# Nanobody mutations against a Bacillota carrier domain-containing protein

The target was a carrier domain-containing protein from Bacillota.

Target sequence: MNNKLEGIFSGLVPPETLQQIACQYDDIADTNIKELGVDSLAIMELVLRIEESLDIIIDYETFSVEQVATPRLIMNMLASGQVS

Starting nanobody: QVQLQESGGGLVQAGDSLRLSCAASGRTSGIRVVGWFRQAPGKEREFVAGISWSGGRTHYADFVKGRFTISRDNVKNTVYLQMNSLKPEDTAVYYCAALADDPDGPPGSLKYYWGQGTQVTVSS

A model of the two together, with the target as the first chain:
């Protein structure tokens, strides 16, 4: 599993959920991250981690939480190096 | 452990400004992000604004864009919410929250820490 994706979620989800991301990605790839335990303020930390991983700055005024709503969307963003 | 203490609430008239403060103490080096939430009677708690502890990156809920500003004083470990052009619908208890390292959990785990809240009442 992509080490970058694990780093994005580490400490923001329960340990069992992090294990699913690491080892059972296909089971949760389209699950909304709020259902995985990522709260409103935790989404802000998650976005900060994505910025650091891609070495970019995301404009929070135009950014939509829908762009990071699932592990698949985050994985695609990390793989492409672009915010959609 | 992180302790958060809000202050600055009160009764004001529509159009007035208030500045809320959230003083953080304890293990503040483990704080990742700090934010403000609010809860009006009979409504769910809702996100207002957040700021990263490092770097000062900010995010605002759509309903407060342009009227509220979140900021941080790095020396005082205090986060501010400047609220301008207040409306009666801004009446709520405002809570400070921090997402920070959990010293009692597994390594790398994070935990929410909450203040007790401060009442803001905006009369017409």
């Amino acid at each position: 599993m992509n080490n970058k994706l694990e780093g994005i979620f580490s400490g923001l989800v329960p340990p069992e959920t992090l294990q699913q991301i690491a080892c059972q990605y296909d089971d949760i790839a389209d699950t909304n991250i709020k259902e995985l335990g990522v709260d409103s303020l935790a989404i802000m930390e998650l976005v900060l981690r994505i910025e650091e991983s891609l070495d970019i700055i995301i404009d929070y005024e135009t950014f939509s939480v829908e762009q990071v709503a699932t592990p698949r969307l985050i994985m695609n963003m990390l793989a492409s190096g672009q915010v959609s | 452990q992180v302790q958060l203490q809000e202050s600055g609430g009160g009764l004001v008239q529509a159009g007035d400004s208030l500045r809320l403060s959230c003083a953080a103490s304890g293990r503040t080096s483990g704080i990742r992000v700090v934010g403000w939430f609010r809860q009006a009677p009979g409504k769910e708690r809702e996100f207002v604004a957040g700021i990263s502890w490092s770097g000062g990156r900010t995010h605002y809920a759509d309903f407060v864009k342009g009227r509220f500003t979140i900021s941080r004083d790095n020396v005082k470990n205090t986060v501010y919410l400047q609220m301008n052009s207040l409306k009666p619908e801004d009446t709520a208890v405002y809570y400070c929250a921090a997402l920070a390292d959990d010293p009692d959990g597994p390594p790398g785990s994070l935990k929410y820490y909450w203040g007790q809240g401060t009442q803001v009442t905006v009369s017409s």

All structures and binding outcomes below were predicted by computation rather than measured.

## 1. Valine 34 to serine

Nanobody Val34, in CDR1 (numbering runs sequentially along each chain), only grazed the target's Leu41. Changing it to serine was expected to leave affinity about the same, so the starting sequence remained the working design. Serine made equally faint contact, suggesting that this side chain contributed little.

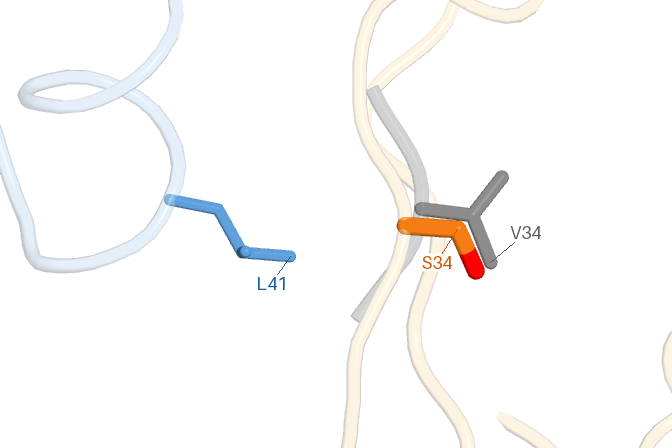
Valine 34 to serine beside target Leu41, with the old side chain gray, the new one orange and the target blue. Each close-up shows one of several predicted models, with close polar atoms joined by dashes; the description keeps to bonds found in a majority of the models.

## 2. Leucine 99 to tryptophan

In CDR3, Leu99 rested against Ala42 in a target helix. Tryptophan here was expected to reduce affinity, and leucine stayed. No reliable binding arrangement emerged, perhaps because the indole ring was too bulky to fit beside the helix.

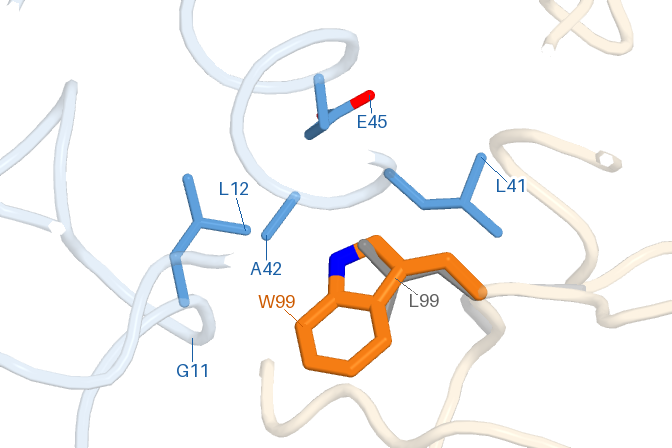
Leucine 99 to tryptophan, with target Leu12, Leu41, Ala42 and Glu45.

## 3. Glycine 50 to alanine

Gly50 of CDR2 lay just within reach of target Leu41 and Met44. With alanine, expected affinity hardly changed, and the mutation was set aside. Both contacts stayed marginal, while binder Ser52 and His59 lost their packing against target Leu48 and Met44, respectively. A methyl group seemed tolerable but offered no gain.

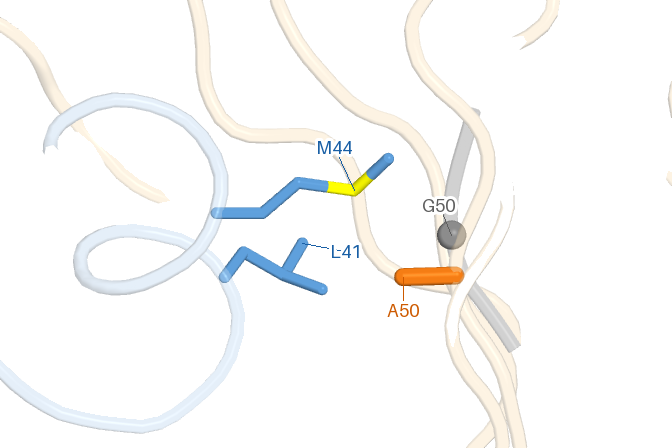
Glycine 50 to alanine, with target Leu41 and Met44.

## 4. Glycine 35 to threonine

Gly35 in CDR1 brushed target Leu41. The mutation to threonine was expected to reduce affinity and was dropped. Threonine packed against Leu41, but binder Leu99 lost contact with target Ala42. The added branched side chain may have kept the helix from settling against CDR3.

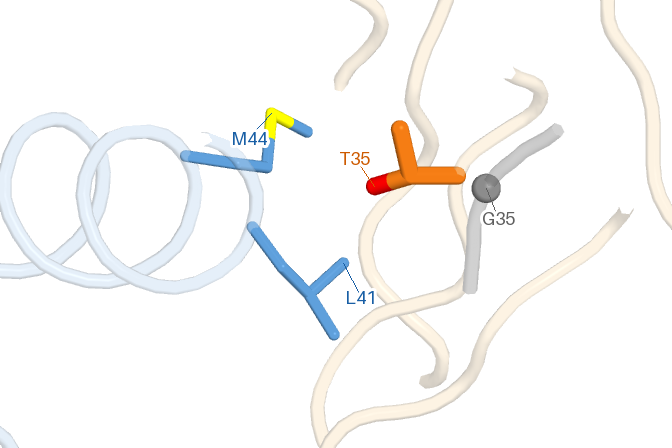
Glycine 35 to threonine, with target Leu41 and Met44.

## 5. Tyrosine 112 to methionine

Tyr112 in CDR3 lay against target Asp39 and Leu41 and hydrogen-bonded to the backbone of Leu41 and Ala42. Methionine was expected to reduce affinity sharply, so tyrosine remained. The variant could not be placed with confidence. Methionine has no side-chain hydrogen-bond donor, and its substitution probably removed a polar anchor without supplying another.

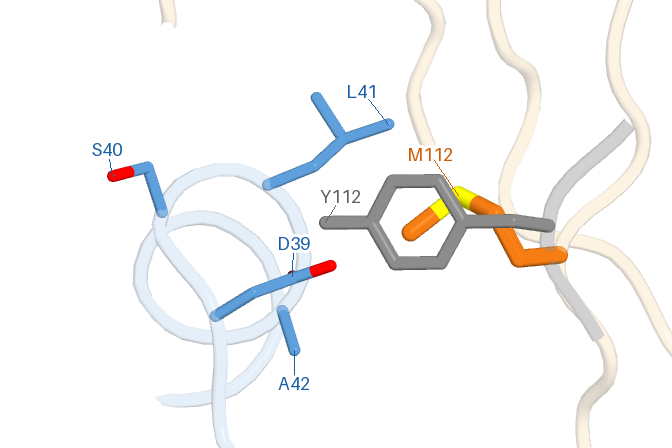
Tyrosine 112 to methionine, with target Asp39, Ser40, Leu41 and Ala42.

## 6. Alanine 97 to valine

Ala97 of CDR3 made only glancing contact with target Leu41. Valine was expected neither to enhance nor to reduce affinity appreciably, and was not adopted. It packed against Leu41 while binder Tyr112 ceased to, so one hydrophobic contact apparently replaced another.

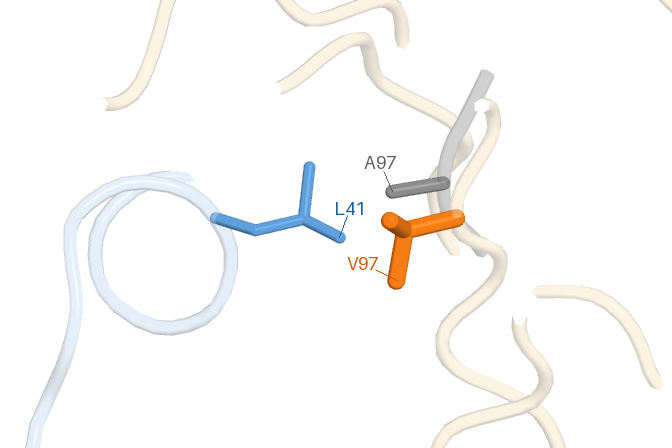
Alanine 97 to valine, with target Leu41.

## 7. Glycine 35 to isoleucine

This trial put isoleucine in place of binder Gly35, at the edge of target Leu41. Expected affinity fell, and glycine was retained. There was no dependable pose to inspect, but the result suggested that, as with threonine, a branched side chain lacked room.

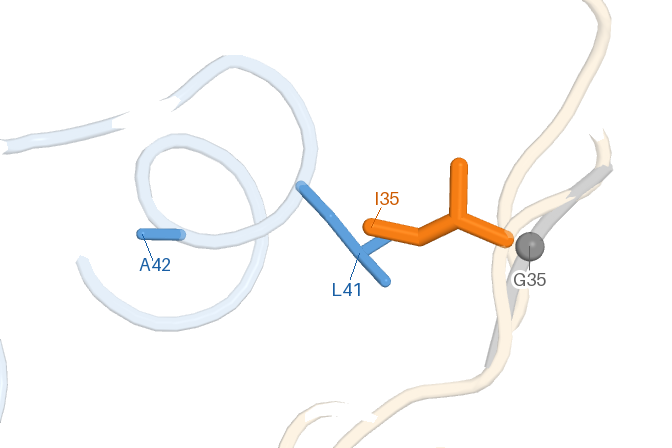
Glycine 35 to isoleucine, with the variant laid onto the earlier design's pose beside target Leu41 and Ala42.

## 8. Leucine 99 to aspartate

Aspartate replaced binder Leu99, the packing partner of target Ala42. The mutation was expected to reduce affinity and was discarded. The pose was uncertain, but a carboxylate would plausibly be a poor match for a nonpolar patch close to the target's acidic Glu45.

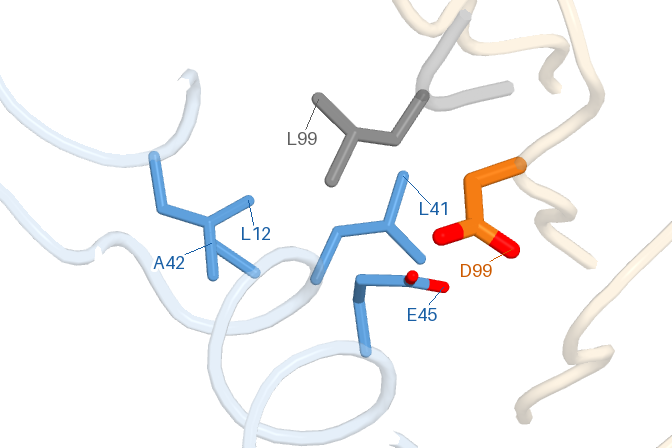
Leucine 99 to aspartate, with target Leu12, Leu41, Ala42 and Glu45.

## 9. Glycine 50 to tyrosine

Binder Gly50, lightly touching target Leu41 and Met44, became tyrosine. A reduction in affinity was expected, and the working design kept glycine. The prediction settled on no trustworthy pose. A space that tolerated a methyl group may have been unable to hold an aromatic ring.

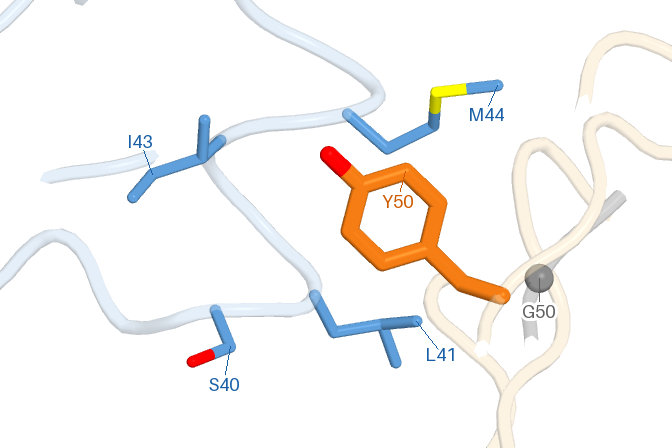
Glycine 50 to tyrosine, with target Ser40, Leu41, Ile43 and Met44.

## 10. Serine 52 to alanine

Ser52 in CDR2 sat against target Leu48. Alanine left expected affinity essentially unchanged and was not carried forward. It preserved the Leu48 contact, implying that the serine hydroxyl added little against this hydrophobic residue.

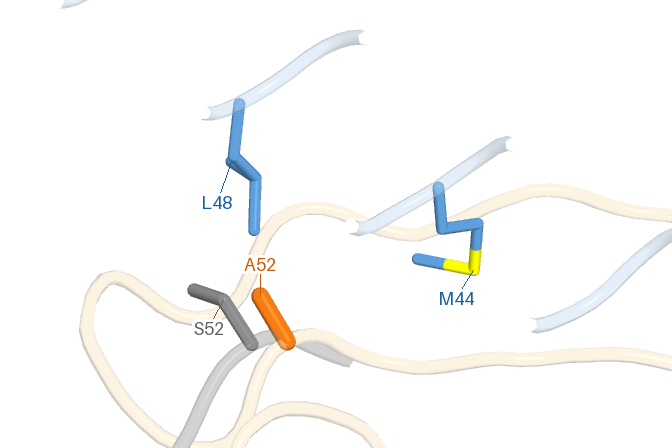
Serine 52 to alanine, with target Met44 and Leu48.

## 11. Glycine 35 to tyrosine

Tyrosine was tried at binder Gly35, which scarcely reached target Leu41. It was expected to reduce affinity greatly and was rejected. No convincing pose was found. Threonine, isoleucine and tyrosine had all fared worse than glycine, the largest worst, suggesting that the target needed this space left open.

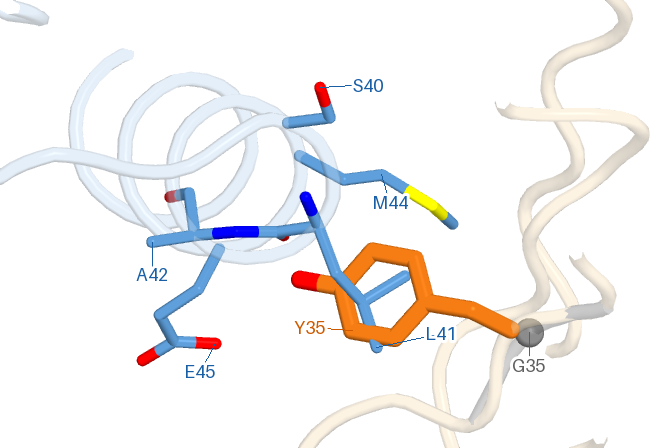
Glycine 35 to tyrosine, with the variant laid onto the earlier design's pose beside target Leu41, Ala42, Met44 and Glu45.

## 12. Tyrosine 112 to arginine

Arginine replaced binder Tyr112, which contacted target Asp39 and Leu41 and hydrogen-bonded to the Leu41 and Ala42 backbone. This mutation was expected to enhance affinity, and it entered the working design.

Arg112 exchanged those contacts for a salt bridge with Asp39. Elsewhere, binder Arg32 gained a salt bridge with target Glu52, and binder Arg57 lost its packing against target Leu48. Unlike methionine, arginine probably supplied a replacement polar anchor, one suited to the acidic loop residue.

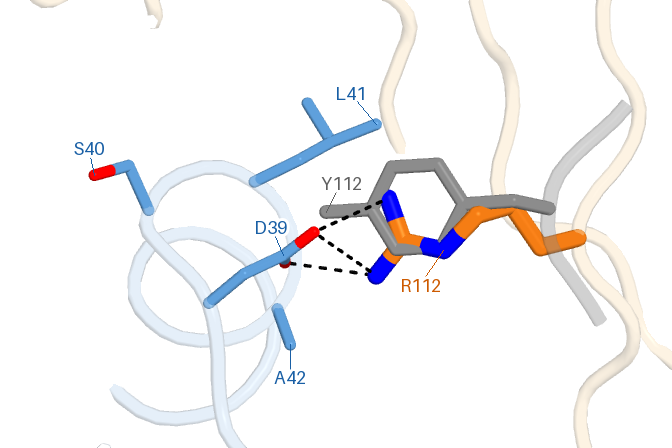
Tyrosine 112 to arginine, with target Asp39, Ser40, Leu41 and Ala42.

## 13. Glycine 108 to serine

Gly108 in CDR3 hydrogen-bonded through its backbone to target Arg49. Serine was expected to make little difference to affinity, so glycine stayed. The bond persisted, consistent with an interaction that needed no side chain.

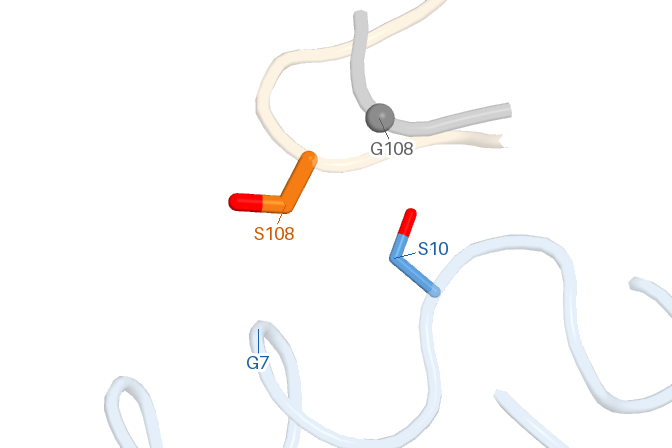
Glycine 108 to serine, with target Gly7 and Ser10.

## 14. Leucine 99 to isoleucine

In the working design, Leu99 now touched both Leu41 and Ala42 of the target. Its isomer isoleucine was expected to enhance affinity and was kept alongside Arg112. It touched the same two residues, so the contacts did not explain the gain. Branching nearer the backbone may have improved the fit without tryptophan's bulk or aspartate's charge.

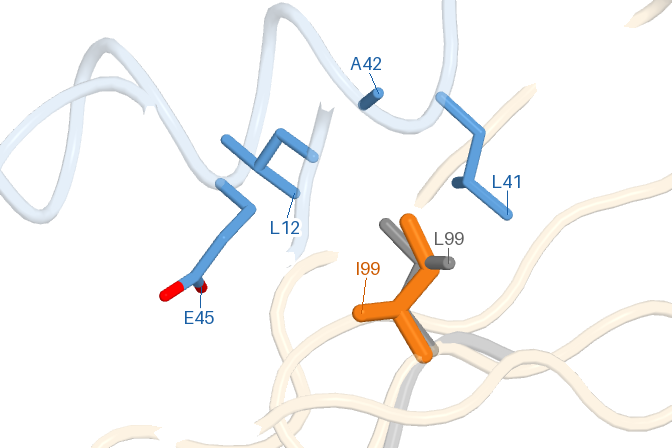
Leucine 99 to isoleucine, with target Leu12, Leu41, Ala42 and Glu45.

## 15. Alanine 97 to leucine

Binder Ala97, still only skimming target Leu41, became leucine. Because this was expected to reduce affinity, alanine remained. Leucine packed against Leu41, but the nanobody's framework Phe37 lost contact with target Asp39. Where valine had been tolerated, the longer side chain may have crowded the interface.

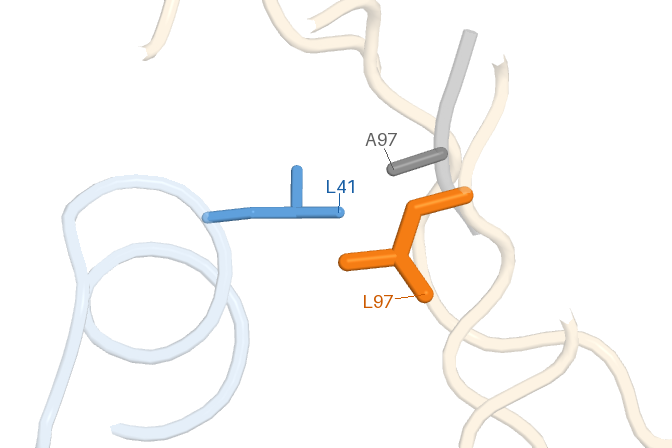
Alanine 97 to leucine, with target Leu41.

## 16. Glycine 50 to leucine

Leucine took the place of binder Gly50, with its faint contacts to target Leu41 and Met44. A large reduction in affinity was expected, and the mutation was dropped.

Leucine packed against target Met44 and Leu48, but the pose shifted. Binder Val33 moved from target Leu41 to Leu48, and binder Phe37 from target Asp39 to Ser40. Binder Arg32 lost its salt bridge with target Glu52 and approached the target's like-charged Arg49. The local packing gain probably cost too much elsewhere.

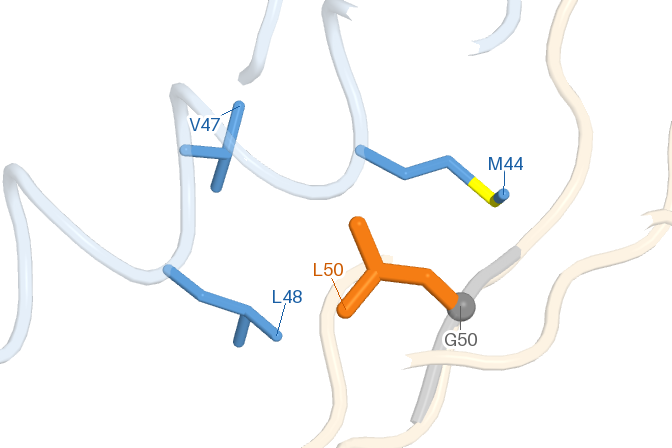
Glycine 50 to leucine, with the old binder laid onto the new pose beside target Met44, Val47 and Leu48.

## 17. Glycine 50 to serine

The same binder glycine, bordering target Leu41 and Met44, was changed to serine. This was expected to reduce affinity, leaving the working design as it was.

The pose shifted, with Ser50 and binder Phe37 and Phe47 all meeting target Met44. Phe37 traded target Asp39 for Ser40, Phe47 left Ser40, and binder Val33 left target Leu41. Even a small polar side chain seemed enough to unseat the helix.

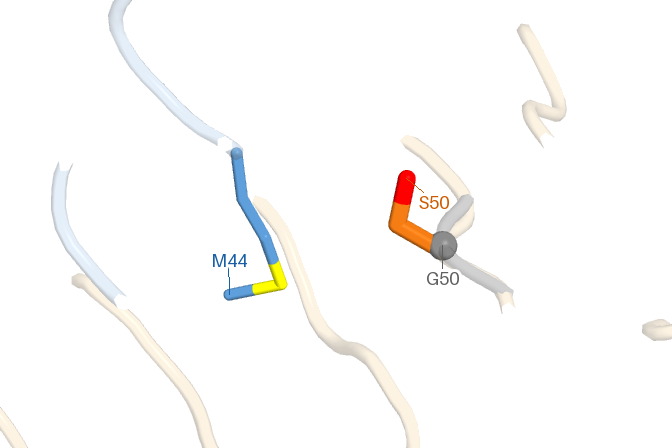
Glycine 50 to serine, with the old binder laid onto the new pose beside target Met44.

## 18. Arginine 112 to aspartate

This trial reversed the charge of binder Arg112, the salt-bridge partner of target Asp39. Aspartate was expected to reduce affinity severely, so arginine stayed. Asp112 made no consistent target contact, and binder Phe37 also lost Asp39. The likely cause was the loss of the anchor, compounded by repulsion between carboxylates.

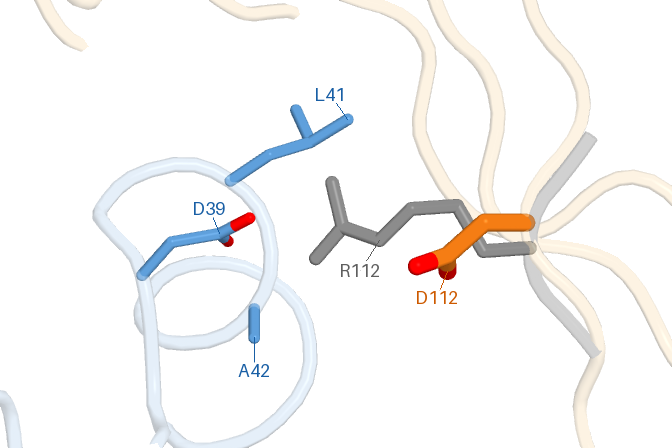
Arginine 112 to aspartate, with target Asp39, Leu41 and Ala42.

## 19. Leucine 110 to threonine

Leu110 in CDR3 lay against target Gly11, Leu12, Glu45 and Arg49. Threonine was expected to enhance affinity and joined the working design. In place of that packing, it hydrogen-bonded to Arg49, while binder Gly108 lost its backbone bond to the same residue. A small polar side chain may have suited this partly charged surface better than leucine.

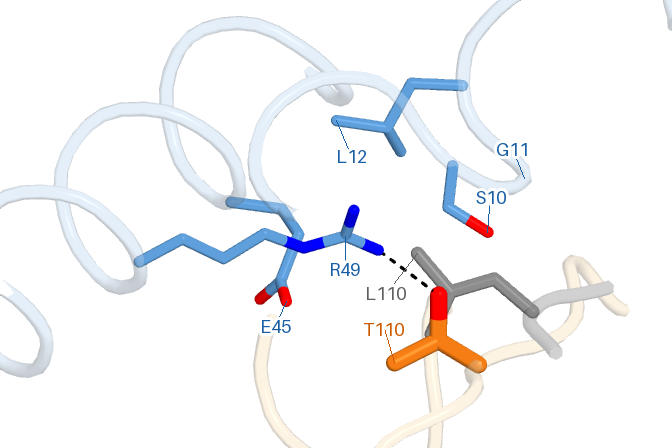
Leucine 110 to threonine, with target Gly11, Leu12, Glu45 and Arg49.

## The final design and what the target wanted

The best design combined tyrosine 112 to arginine, leucine 99 to isoleucine and leucine 110 to threonine. Together they were expected to enhance affinity greatly over the start, and the interface was predicted with confidence.

Final sequence: QVQLQESGGGLVQAGDSLRLSCAASGRTSGIRVVGWFRQAPGKEREFVAGISWSGGRTHYADFVKGRFTISRDNVKNTVYLQMNSLKPEDTAVYYCAAIADDPDGPPGSTKRYWGQGTQVTVSS

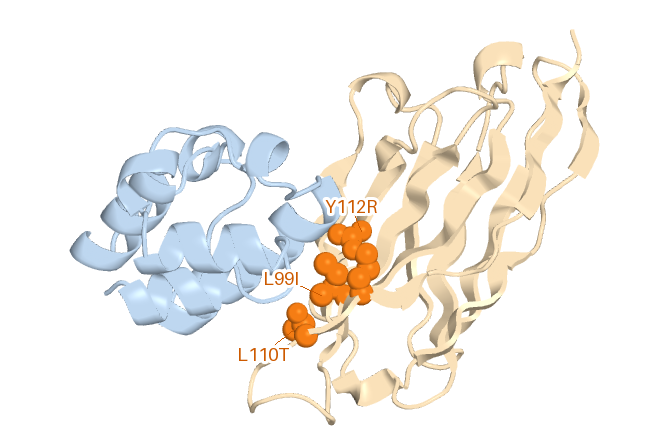
The whole final complex, with the target pale blue, the binder pale orange and the side chains that differ from the start as orange spheres.

The predictions favored hydrophobic packing around the target's helical Leu41, Ala42 and Met44, supplied by binder Val33, Phe37, Phe47, His59 and Ile99. Position 99 did best with a medium-sized aliphatic side chain, isoleucine ahead of leucine, and poorly with a bulky ring or an acid.

Around that core, they favored complementary polar groups. Binder Arg112 paired with target Asp39, binder Arg32 with target Glu45 and Glu52, and binder Arg57 with target Glu51. Position 112 did best with a positive charge and far worse with methionine or aspartate. At position 110, a small hydrogen-bonding partner for target Arg49 was preferred to leucine.

The predictions also favored leaving room for the helix, with glycine at binder position 35, glycine or alanine at 50, and alanine or valine at 97. The other residues tried there were the ones to avoid: several gained a local contact, yet disturbed others and lowered expected affinity.